The target is an SseB protein N-terminal domain-containing protein from Longimycelium tulufanense.

Target sequence: MAAAAFARSRRSRTVEQFRRRAVLVIVSTDQRPLIYTARRRRWVIAYSTARLVHGTHRVAAMTGAVLLRRIPPTVGIVLDPGWPHQTILHRGRKPRRAAQPAPVRWAA

Starting nanobody binder, numbered sequentially like the target: DVQLVESGGGSVQAGGSLRLSCAASGKPISRYTMGWFRQAPGKEREGVAAGSSYTGSTYYADSVKGRFTVSLDNAENTVYLQMNSLKPEDTALYYCAAAVDPRYVIIPAFLFDYWGQGTQVTVSS

Every structure and binding outcome here is a computed prediction, and nothing has been measured.

In round 1, the binder's Leu111, in the CDR3 loop, rests against target Tyr36. Would Leu111Gly be expected to raise or lower binding?

Prediction: Lower it, most likely. Glycine only grazes target Tyr36 and Ala38, and having no side chain probably costs hydrophobic contact.

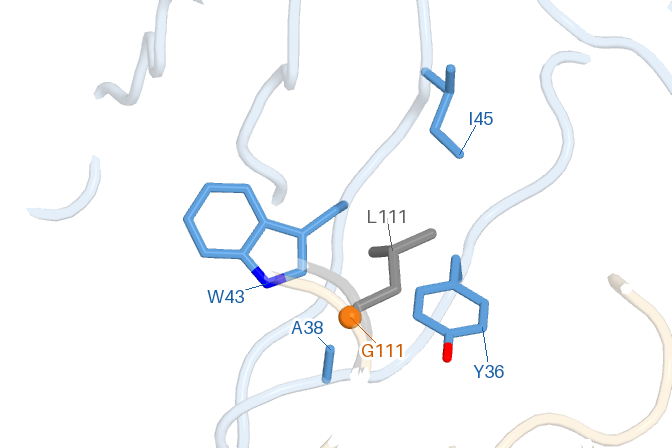
Leu111Gly near target Tyr36 and Ala38, with the old side chain gray, the new residue orange and target residues blue. In every panel, a dashed line is a polar contact in that particular model; a bond that most other predictions lack is treated as absent in the text.

Round 2 returns to binder Leu111, still against target Tyr36. How does Leu111Pro affect affinity?

Prediction: Affinity decreases sharply. No reliable bound arrangement emerges, so contacts cannot explain the loss, though proline's restricted backbone may distort the loop.

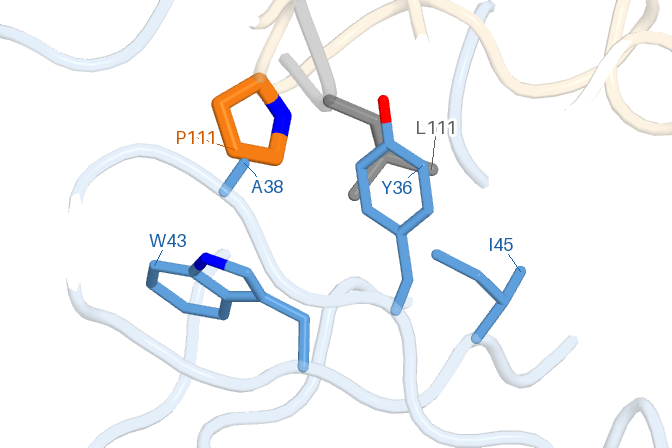
Leu111Pro with target Tyr36, Ala38, Trp43 and Ile45.

In round 3, the binder's CDR3 residue Pro108 lies against target Pro81. Does Pro108Ile weaken binding?

Prediction: No, it strengthens it greatly, and this becomes the running best. The binder repositions, with isoleucine touching target His54 as well as Pro81. A branched hydrophobic side chain on a freer backbone may fit this patch better.

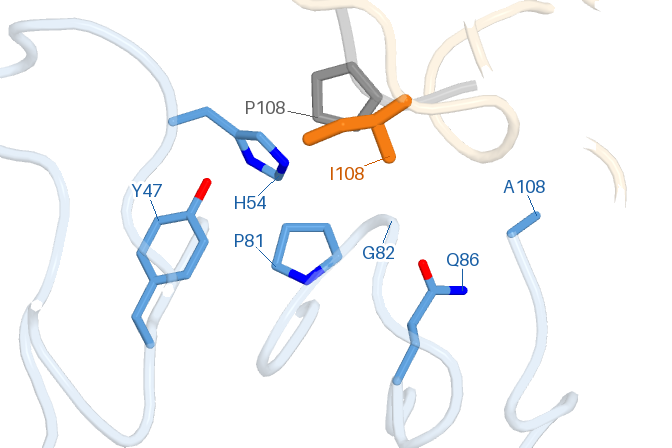
Pro108Ile near target Tyr47, His54 and Pro81.

In round 4, binder Tyr104 in CDR3 contacts target Leu34 and Tyr36, while binder Leu111 now just brushes Ala38 and Ile45. Would Tyr104Asp/Leu111Ala tighten or loosen the grip?

Prediction: Loosen it considerably. The binder shifts, and its Asp104 retains only target Leu34, although its Ala111 meets Tyr36 and its Ile106 gains Leu34. A charge beside a hydrophobic surface and a shorter side chain at 111 could both hurt.

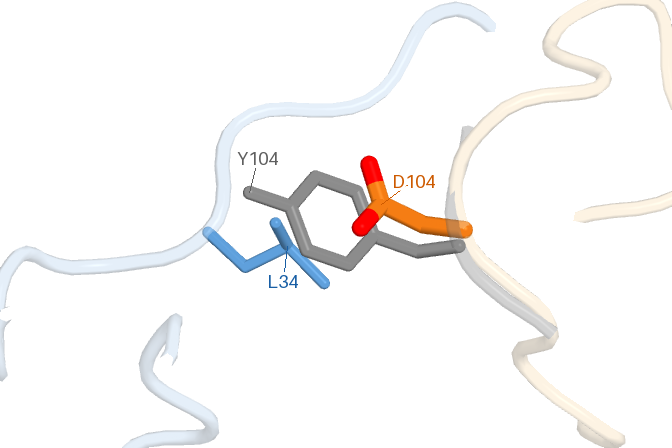
Tyr104Asp beside target Leu34, with the old binder overlaid on the new pose.

In round 5, binder Phe110 in CDR3 nestles among target Arg39, Trp43, Val78 and Ile88, with a backbone hydrogen bond to Arg39. Is Phe110Leu a good or bad idea for binding?

Prediction: Bad idea; binding drops steeply. Leucine keeps the hydrogen bond but loses target Trp43 and Ile88. The binder moves, its Leu111 reaching Ala38 and its Phe112 backbone bonding to Arg39, yet these gains apparently cannot replace a broad aromatic ring.

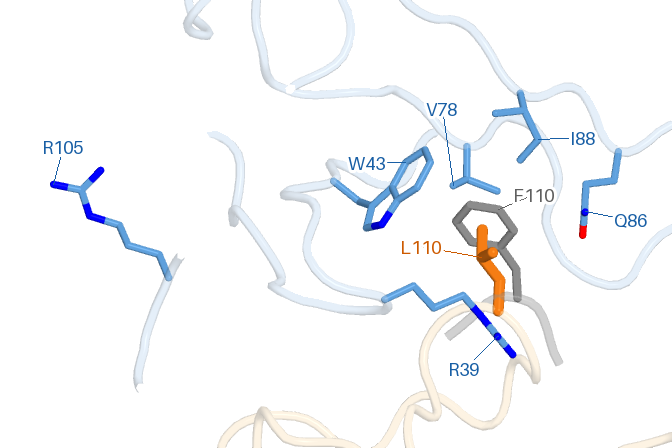
Phe110Leu among target Arg39, Trp43, Val78 and Ile88.

For round 6, binder Leu111 lightly touches target Ala38 and Ile45. What does Leu111Trp do to binding?

Prediction: It impairs binding severely. Tryptophan reaches target Tyr36, Ala38, Trp43, Ile45 and Val78, but the binder is displaced. Its bulk probably disturbs the surrounding fit, so more contact need not help.

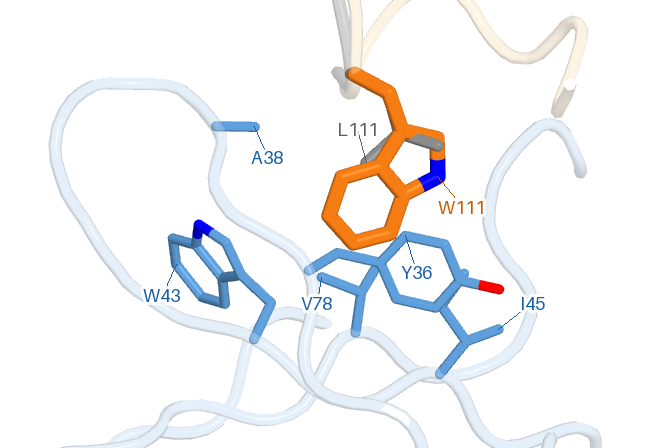
Leu111Trp with target Tyr36, Ala38, Trp43, Ile45 and Val78.

In round 7, binder Ile108 touches target His54 and Pro81. Binder Asp113, in CDR3, touches target Ala38 and hydrogen-bonds to the Arg39 backbone. Relative to the running best, would Ile108Phe/Asp113Glu raise or lower binding?

Prediction: Lower it, most likely. Phenylalanine trades target His54 for Ile45, and glutamate keeps the hydrogen bond while leaning on Arg39 instead of Ala38. The binder's Phe112 backbone also bonds to Arg39. The ring may be too bulky, but neither substitution is tested alone.

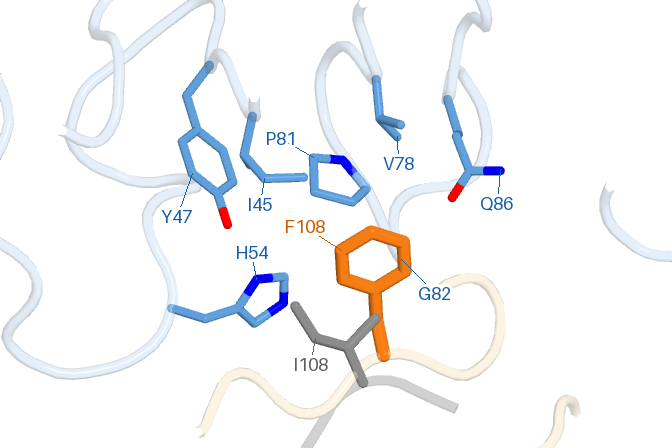
Ile108Phe near target Ile45, His54 and Pro81.

Round 8 starts with binder Tyr104 against target Leu34 and Tyr36, and binder Asp113 touching Ala38 and bonded to the Arg39 backbone. How does Tyr104His/Asp113Glu affect affinity?

Prediction: Affinity increases, and both substitutions join the running best. Histidine preserves tyrosine's contacts, glutamate adds contact with target Arg39 to those aspartate made, and binder Leu111 settles against Ala38. The longer acidic side chain may suit the positively charged arginine, though the credit cannot be divided.

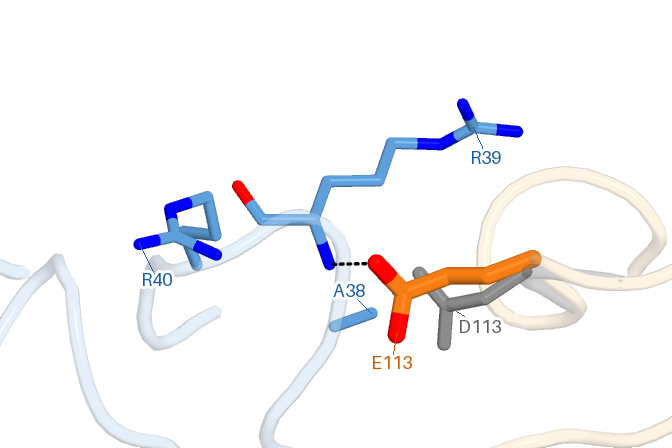
Asp113Glu beside target Ala38, Arg39 and Arg40, with the old binder overlaid on the new pose.

In round 9, binder Tyr59, in the CDR2 loop, touches target Gly55 and hydrogen-bonds to its backbone. Does Tyr59Phe weaken binding?

Prediction: No, binding looks unaffected, so tyrosine stays. Phenylalanine loses the bond but lies against target Gly55 and His57, suggesting the hydroxyl is dispensable.

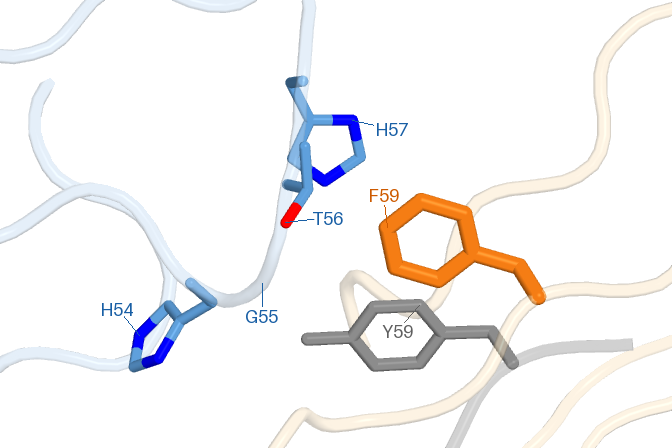
Tyr59Phe beside the target loop from His54 to His57.

In round 10, binder Phe110 still sits among target Arg39, Trp43, Val78 and Ile88, its backbone bonded to Arg39. Would Phe110Tyr tighten or loosen the grip?

Prediction: Neither, likely, and phenylalanine is retained. Tyrosine reproduces all these contacts, so the ring seems to be what matters.

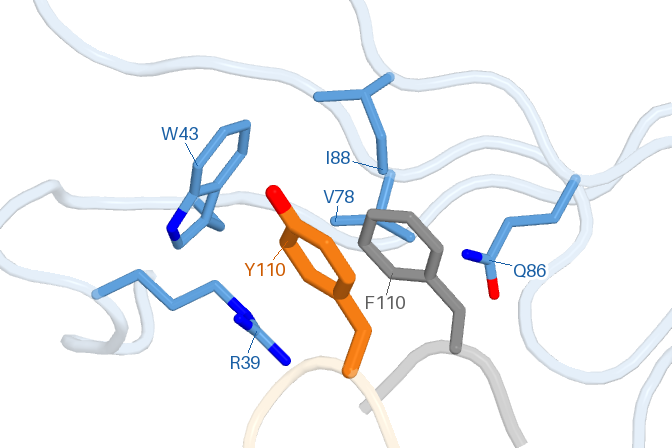
Phe110Tyr among target Arg39, Trp43, Val78 and Ile88.

Round 11 starts from those same Phe110 contacts. With His104 and Glu113 now in the binder, is Phe110Leu a good or bad idea?

Prediction: Bad idea; binding again falls steeply. The binder shifts, and leucine leaves target Trp43 and Ile88 to lie against target Val78, Pro101 and Trp106. The binder's backbone bonds to Arg39 from both 110 and 112, which reinforces the inference that such bonds cannot make up for the ring.

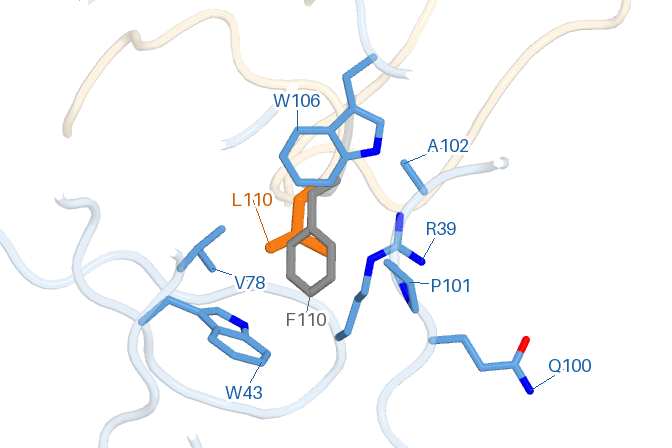
Phe110Leu with target Arg39, Trp43, Val78, Pro101 and Trp106.

In round 12, binder Ile106 in CDR3 contacts target Tyr36 and His57. What does Ile106Thr do to binding?

Prediction: It enhances binding and is carried forward. Threonine keeps only target Tyr36, but binder Ile108 gains contact with His54, Leu111 with Ile45, and the Phe112 backbone bonds to Arg39. The smaller side chain may let the rest of the loop seat more closely.

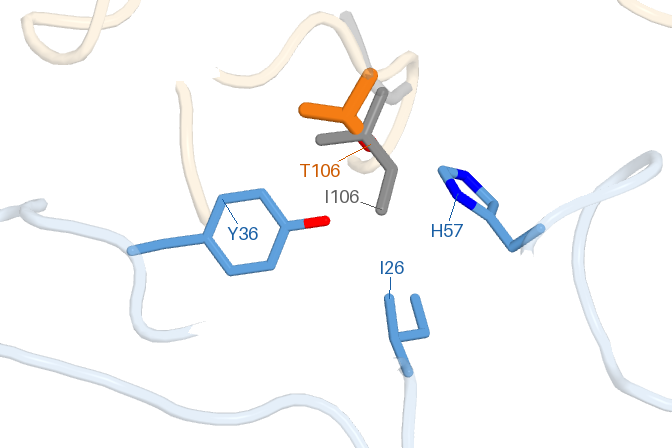
Ile106Thr near target Ile26, Tyr36 and His57.

In round 13, binder Asp101 in CDR3 hydrogen-bonds to the backbone of target Thr37. Would Asp101Ser be expected to raise or lower binding?

Prediction: Lower it, most likely. Serine scarcely reaches target Thr37, binder Leu111 loses Ala38, and binder Phe112 loses its bond to Arg39. Aspartate probably helps hold the loop in place.

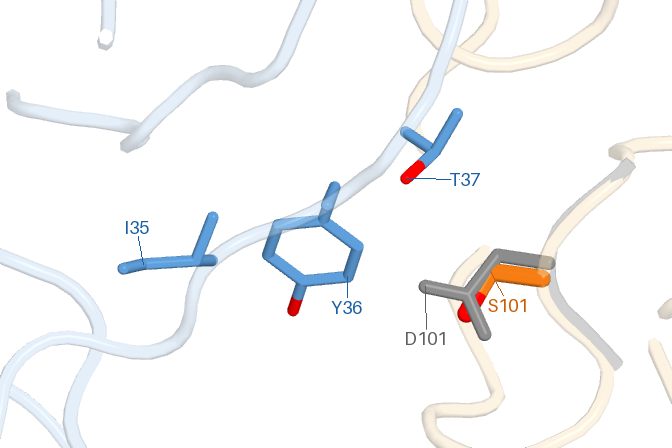
Asp101Ser beside target Ile35, Tyr36 and Thr37.

In round 14, binder Tyr59 touches target Gly55 and His57 and hydrogen-bonds to the backbone of His54, Gly55 and Thr56. Binder Ile108 contacts target Ile45, His54 and Pro81. How does Tyr59Lys/Ile108Val affect affinity?

Prediction: There is no discernible effect, and the running best stands. Lysine keeps only target His57, and valine loses His54. New contacts may compensate: binder Thr106 hydrogen-bonds to His57, Ile107 meets His54 and Leu111 meets Trp43.

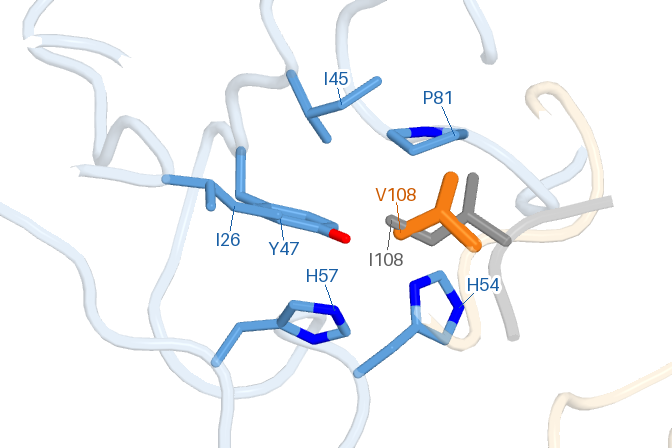
Ile108Val near target Ile45, His54 and Pro81.

In round 15, binder Tyr59 again touches target Gly55 and His57 and bonds to the backbone from His54 to Thr56. Does Tyr59His weaken binding?

Prediction: No, binding holds steady, and tyrosine remains. Histidine bonds to the target's Thr56 backbone and touches Thr56 and His57. This loop appears to accept varied partners.

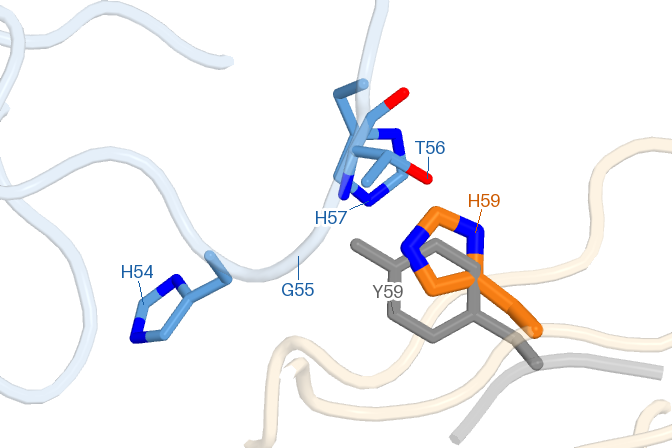
Tyr59His beside target His54, Gly55, Thr56 and His57.

In round 16, binder Leu111 fits against target Tyr36, Ala38 and Ile45. Would Leu111Val tighten or loosen the grip?

Prediction: Loosen it, so leucine stays. Valine retains only target Tyr36. Binder Thr106 and Ile108 gain contact with His57, but Ile108 loses His54 and Asp101 loses its bond to Thr37. Valine is probably too short to span this patch.

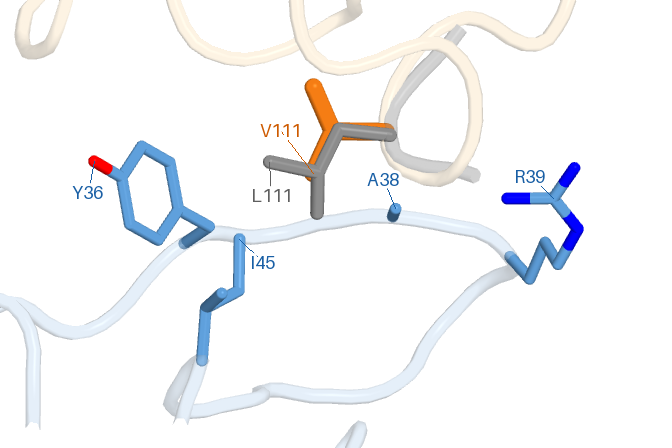
Leu111Val with target Tyr36, Ala38, Arg39 and Ile45.

The best design overall comes from round 12 and carries Tyr104His/Ile106Thr/Pro108Ile/Asp113Glu. It is predicted to bind far better than the starting nanobody, with a confidently modelled interface.

Final sequence: DVQLVESGGGSVQAGGSLRLSCAASGKPISRYTMGWFRQAPGKEREGVAAGSSYTGSTYYADSVKGRFTVSLDNAENTVYLQMNSLKPEDTALYYCAAAVDPRHVTIIAFLFEYWGQGTQVTVSS

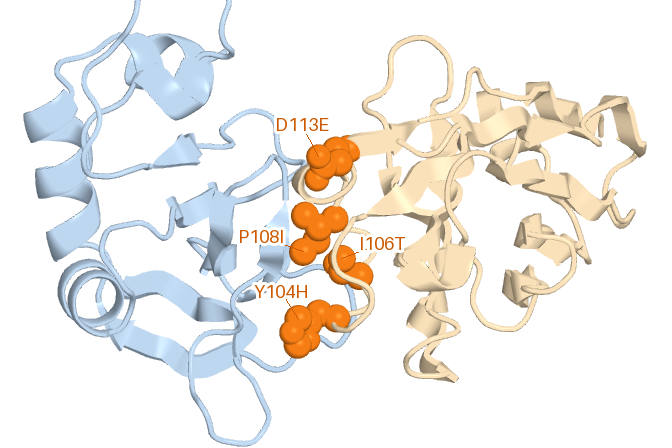
The final complex, with the target pale blue, the binder pale orange and side chains that differ from the start as orange spheres.

Against this target, the predictions favor an interface carried by CDR3. Binder position 110 calls for phenylalanine or tyrosine among target Arg39, Trp43, Val78 and Ile88. Position 111 favors leucine against target Tyr36, Ala38 and Ile45, and 108 favors isoleucine near Ile45, His54 and Pro81, with valine tolerated alongside Lys59. At 106, threonine is preferred to isoleucine beside target Tyr36.

Around this core, the predictions favor binder Asp101 bonded to the target's Thr37 backbone and, as a pair, His104 against Leu34 and Tyr36 with Glu113 against Arg39. The binder's backbone at 110 and 112 also bonds to Arg39, while position 59 is permissive. They argue against leucine at 110, proline at 108 or 111, a smaller or much bulkier residue at 111, and serine at 101. Asp104 and Phe108 are also suspect, though each is tested only with another substitution.